User: The target is Immunity protein 26, from Gammaproteobacteria, and the binder is an antibody Fv.

Target sequence: MAIKHKAGSVVKIELESGEFCFAHVLKDPLIAFYDLKVKEIPPINVLINSPILFKVWVMKYAVTSGRWPIIGQSPLTEELRAPVTFFKQSPMNDNLFLYRNSEIQDGPVSAGDCEGLERAAVWDPEHIEDRLRDHFLGVPNKWVESLKIK

Starting design: VH: EVQLVESGGGLVKPGGSLRLSCAASGFIFKYYFMHWVRQTPEKRLEWVATIESLSNFTYFPDSVKGRFTISRDNAKNSLYLQMNSLRAEDTAVYYCARSSWNFIPKDTGAMDVWGQGTTVTVSS VL: DIVMTQTPLSLSVTPGQPASISCKSSQRLLKSDGKTYLNWYLQKPGQSPQLLIYYASNRFSGVPDRFSGSGSGTDFTLKISRVEAEDVGVYYCMQNVQVPWTFGGGTKVEIK

Where does the antibody sit?

Advisor: The site includes strand residues Trp57, Lys88 and Ser90, loop residues Pro91, Met92, Val122 and Lys150, and a helical patch around Trp143 and Leu147. Antibody residues carry HC or LC for heavy or light chain, numbered sequentially along each; unprefixed residues are the target's. All structures and outcomes here are computed predictions, untested by experiment.

User: Would HC Pro105 to Val make the binder better?

Advisor: Probably not; it looks far worse. In the template, meaning the best design so far, this proline rests against Trp123, Trp143 and Leu147, and its backbone hydrogen-bonds to Ser146. Valine yields no reliable pose. It is also nonpolar, so the loss may reflect proline's ring shape and its restraint of CDR-H3.

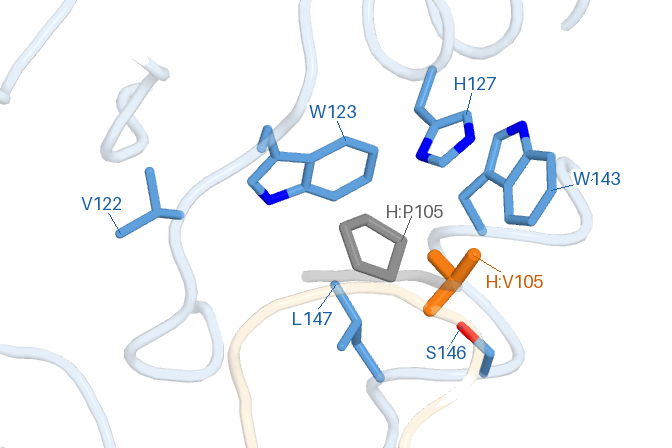
HC Pro105 to Val, with the old side chain gray, the new one orange, and target residues including Trp123, Trp143 and Leu147 blue. In every panel, a dashed line is a polar contact in that particular model; the description keeps to bonds found in a majority of the models.

User: What is the net effect of HC Tyr31 to Lys with LC Tyr37 to Phe?

Advisor: A large predicted loss in binding. HC Tyr31 lies against Val122, while LC Tyr37 only grazes Lys150. The variant cannot be placed with confidence. Lysine seems a poor partner for nonpolar valine, but this round cannot separate the substitutions.

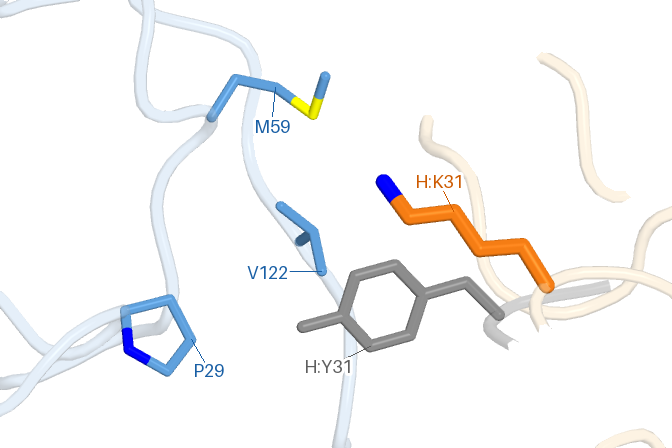
HC Tyr31 to Lys, near Pro29, Met59 and Val122.

User: Suppose HC Ser53 to Tyr and HC Tyr59 to Gly come in together. What happens?

Advisor: Binding probably weakens. In CDR-H2, HC Ser53 hardly reaches Lys88, but HC Tyr59 hydrogen-bonds to Ser90 and leans on Met92. Glycine has no side chain for either job, though added bulk at HC position 53 could also hurt. The new pose is uncertain.

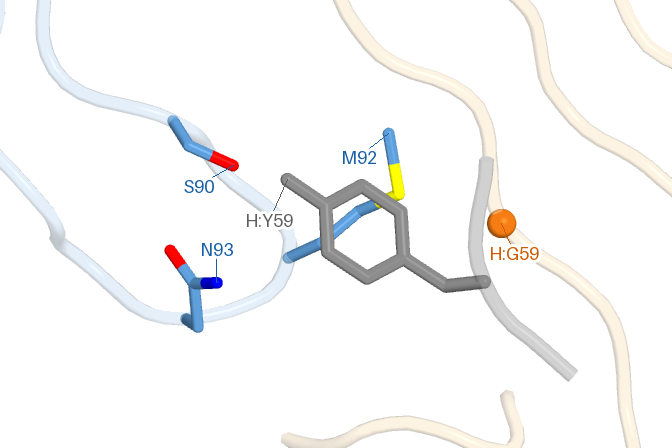
HC Tyr59 to Gly, beside Ser90, Met92 and Asn93.

User: Would HC Tyr31 to Ala alone help?

Advisor: Probably not; it looks much worse, and no dependable pose emerges. A methyl group presumably cannot cover Val122 as the aromatic ring does, which suggests this CDR-H1 contact matters in itself.

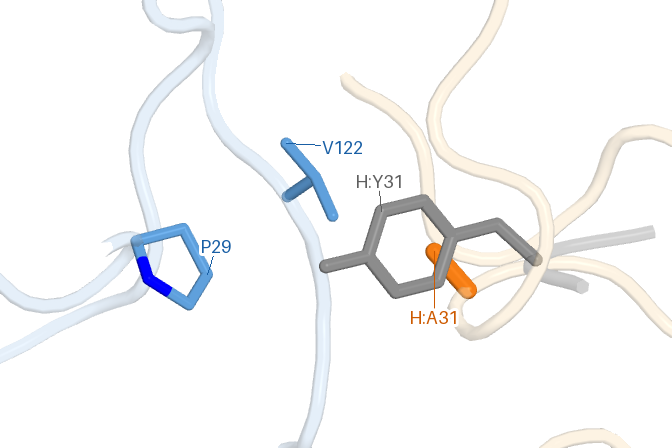
HC Tyr31 to Ala, with Pro29 and Val122.

User: What is the net result of HC Tyr31 to Phe plus LC Asp33 to Tyr?

Advisor: A loss in predicted binding. Phenylalanine keeps a ring for Val122 but drops the hydroxyl, while tyrosine cannot replace the salt bridge from LC Asp33 to Lys150. Either could be responsible, and the new contacts are unresolved.

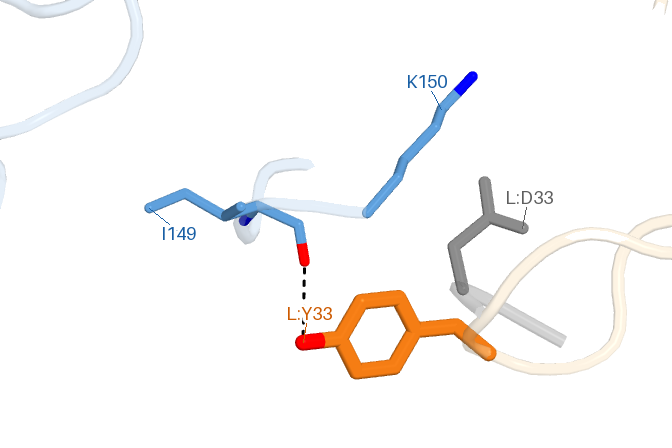
LC Asp33 to Tyr, near Ile149 and Lys150.

User: Suppose the template takes HC Pro105 to Tyr and LC Tyr55 to Asp.

Advisor: Binding likely weakens sharply, with no clear placement for the variant. LC Tyr55 has no steady target contact to lose. Suspicion falls on removing the proline beside Trp143 and Leu147, as in the valine round, although the added charge may contribute.

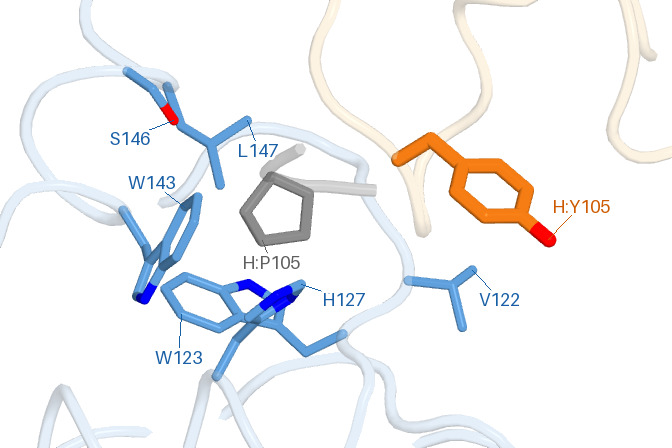
HC Pro105 to Tyr, overlaid on the template's pose near Trp123, Trp143 and Leu147.

User: Would HC Ile104 to Thr with LC Asp33 to Ile be an improvement?

Advisor: Probably not; the pair looks far worse. HC Ile104 brushes Met59, Val122 and Leu147, a nonpolar setting that may suit threonine less well. The other substitution removes the charge that pairs with Lys150. The pose is unreliable, and neither effect is isolated.

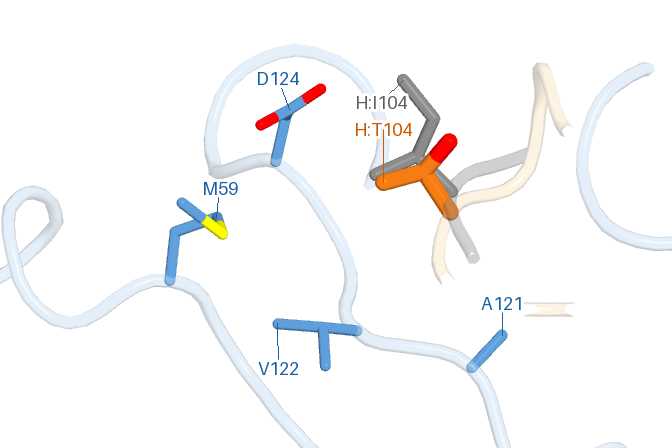
HC Ile104 to Thr, among Met59, Ala121, Val122 and Asp124.

User: What is the net effect of HC Ser53 to Ala?

Advisor: A large predicted gain, and this becomes the template. Alanine, like serine, only skims Lys88. Elsewhere, HC Ser55 now settles against Lys88, and HC Asn102 loses its packing with Arg119. Removing the hydroxyl may let CDR-H2 sit better, but these small shifts do not explain so large a gain.

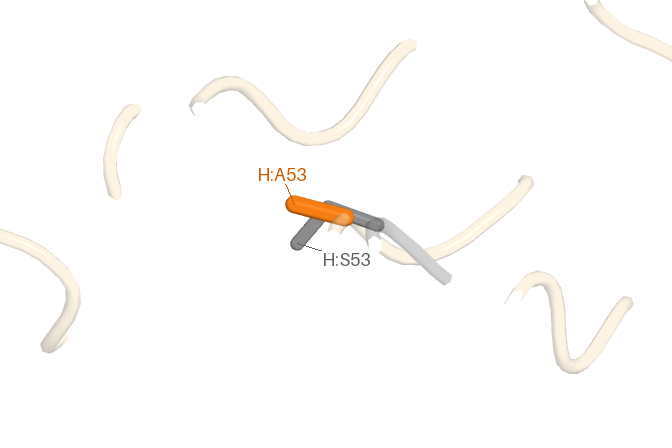
HC Ser53 to Ala, with no target residue close enough to be drawn.

User: Suppose HC Asn102 to Met and HC Ile104 to Pro are added.

Advisor: Binding likely improves, and both join the template. The old residues make only glancing contacts. HC Met102 now lies against Trp57 and forms a backbone-to-backbone hydrogen bond with Val122, while HC Pro104 presses on Leu147. Methionine suits an aromatic neighbor and proline may stiffen the loop, but the credit belongs to the pair.

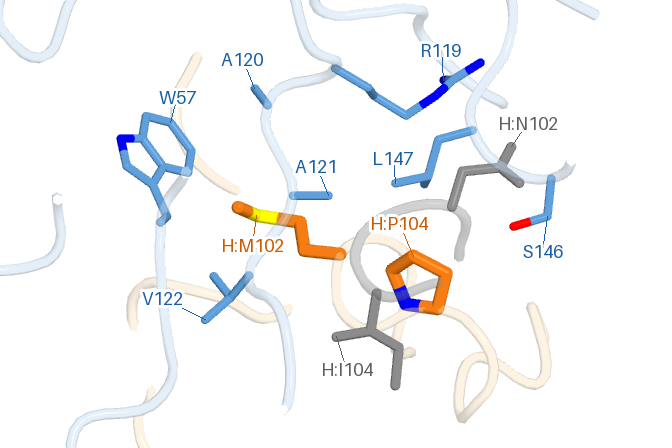
HC Asn102 to Met and HC Ile104 to Pro, with Trp57, Val122 and Leu147.

User: Would HC Tyr31 to Ile make this template better?

Advisor: Probably not; it looks much worse. Where tyrosine rests on Val122, isoleucine only grazes it and Met59, and HC Ser55 loses its packing with Lys88. Nonpolar character alone seems insufficient without the ring's reach.

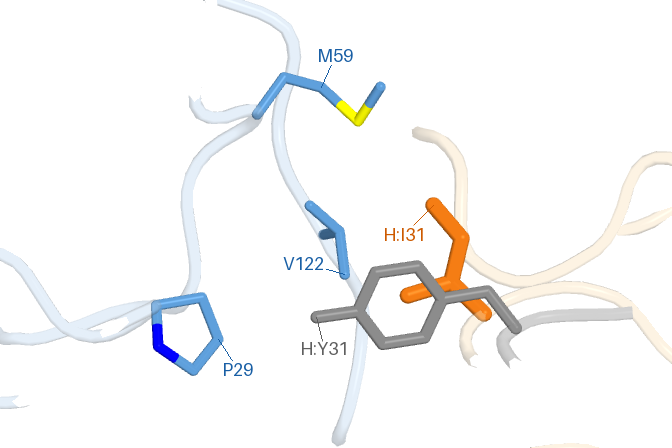
HC Tyr31 to Ile, facing Pro29, Met59 and Val122.

User: What does HC Trp101 to Leu do overall?

Advisor: It brings a large computed loss in binding. The tryptophan lies against Pro91, and the leucine variant has no trustworthy pose. Aromatic faces pair well with proline rings, and leucine probably offers too little surface.

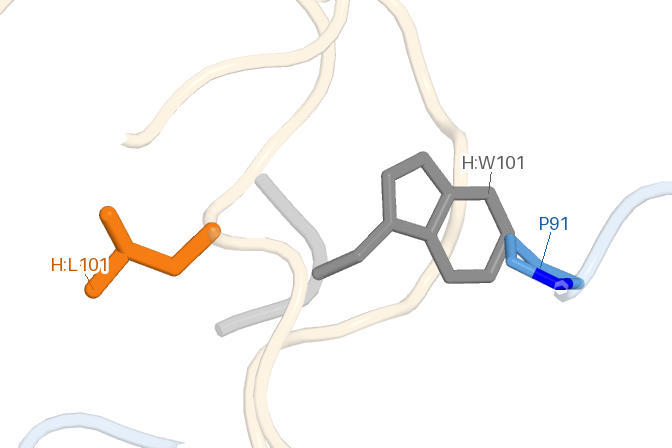
HC Trp101 to Leu, overlaid on the template's pose beside Pro91.

User: Suppose HC Trp101 to Gly is combined with LC Val99 to Ala.

Advisor: Binding probably falls steeply. Glycine gives up the Pro91 contact, and alanine scarcely reaches Met92, where valine sits snugly. HC Trp47 gains packing with Met92 as HC Thr50 loses it, and LC Asp33 no longer rests on Lys150. Together, the truncations seem to leave the Pro91 loop poorly covered.

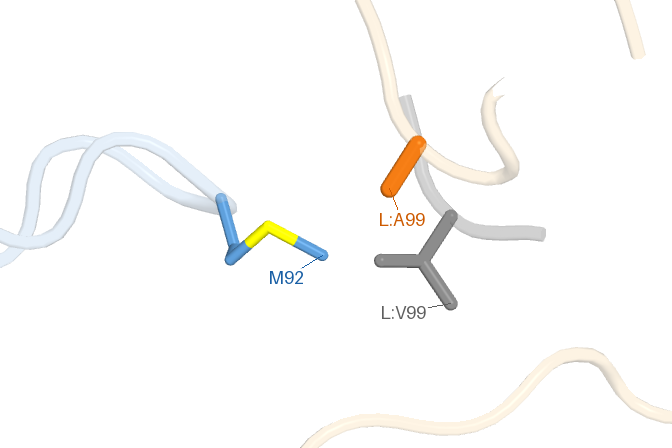
LC Val99 to Ala, next to Met92.

User: Would HC Glu52 to Tyr help?

Advisor: Probably not; it looks far worse. Glutamate forms a salt bridge with Lys88 and a hydrogen bond with Ser90. Tyrosine gives no convincing pose, plausibly because it is uncharged and too bulky for this polar spot.

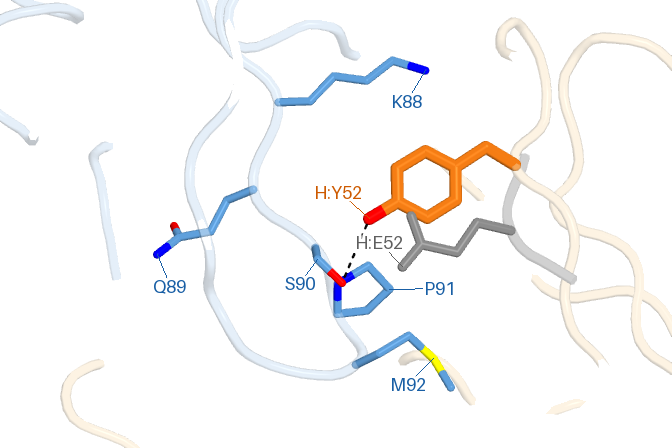
HC Glu52 to Tyr, near Lys88, Ser90 and Met92.

User: What is the net effect of HC Trp101 to Tyr with HC Pro104 to Trp?

Advisor: A large expected loss in binding. Tyrosine still meets Pro91. HC Trp104 keeps the Leu147 contact, adds packing with Trp143 and Ser146, and makes a hydrogen bond to Ser146 and a backbone one to His127. These richer contacts do not explain the result; loop strain or the smaller ring against Pro91 might.

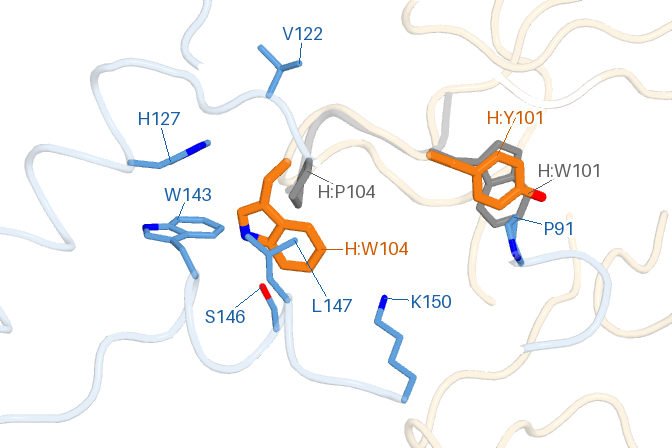
HC Trp101 to Tyr and HC Pro104 to Trp, with Pro91, His127, Trp143, Ser146 and Leu147.

User: Suppose LC Asp33 to Lys is introduced.

Advisor: Binding probably weakens greatly. Both side chains lie against Lys150, so the likely cause is charge: a negative neighbor for that lysine becomes a positive one.

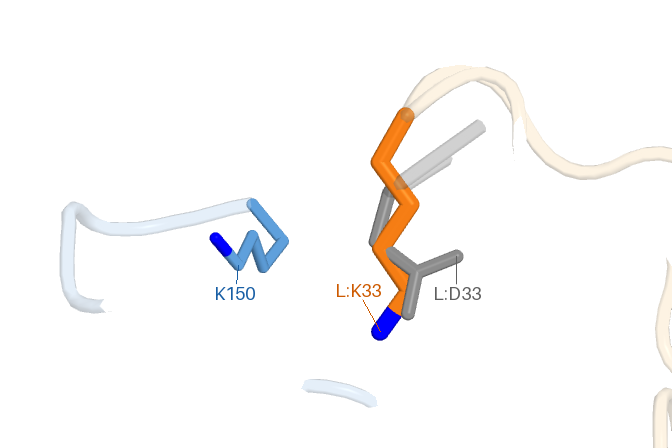
LC Asp33 to Lys, beside Lys150.

User: Would HC Met102 to Lys make the binder better?

Advisor: Probably not; it looks much worse. Methionine provides the Trp57 contact and the backbone bond to Val122, whereas lysine leaves the pose in doubt. The two are similar in length, so the cost may come from partly burying a charge.

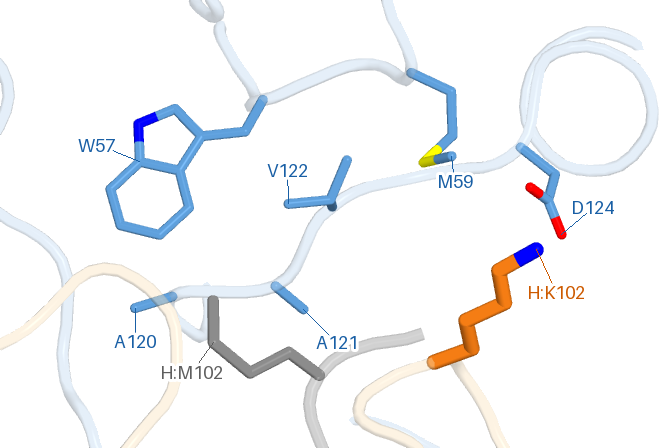
HC Met102 to Lys, near Trp57, Met59 and Val122.

User: Which design is best overall, and what does this target want?

Advisor: The best carries HC Ser53 to Ala, HC Asn102 to Met and HC Ile104 to Pro. It is predicted to be far better than the start, with a confidently modelled interface.

Final design: VH: EVQLVESGGGLVKPGGSLRLSCAASGFIFKYYFMHWVRQTPEKRLEWVATIEALSNFTYFPDSVKGRFTISRDNAKNSLYLQMNSLRAEDTAVYYCARSSWMFPPKDTGAMDVWGQGTTVTVSS VL: DIVMTQTPLSLSVTPGQPASISCKSSQRLLKSDGKTYLNWYLQKPGQSPQLLIYYASNRFSGVPDRFSGSGSGTDFTLKISRVEAEDVGVYYCMQNVQVPWTFGGGTKVEIK

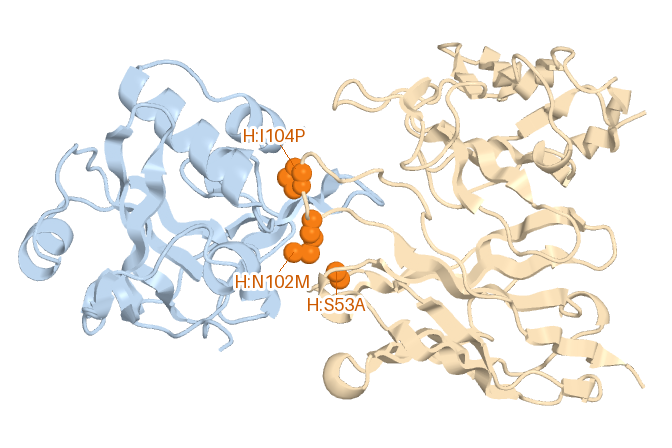
The whole final complex, with the target pale blue, the binder pale orange and the substituted side chains as orange spheres.

The predictions favor aromatic cover for the target's nonpolar loop residues: HC Tyr31 and HC Phe103 on Val122, and HC Trp101 and HC Phe33 on Pro91. HC Tyr59, LC Val99 and LC Trp101 help surround Met92. In CDR-H3, they favor HC Met102 against Trp57 together with HC Pro104 against Leu147, followed by HC Pro105 against His127 and Trp143. Small, nonpolar alanine is preferred at HC position 53.

The modelled charges are complementary: HC Glu52 pairs with Lys88, and LC Asp33 sits by Lys150. HC Lys106 and LC Lys31 form salt bridges with Asp124 and Asp94, respectively, though no round varies them.

The predictions argue against shrinking the aromatics at HC positions 31 and 101, replacing HC Pro105 or HC Glu52, and putting lysine at HC position 102 or LC position 33. They favor matching shape and charge over simply adding contacts.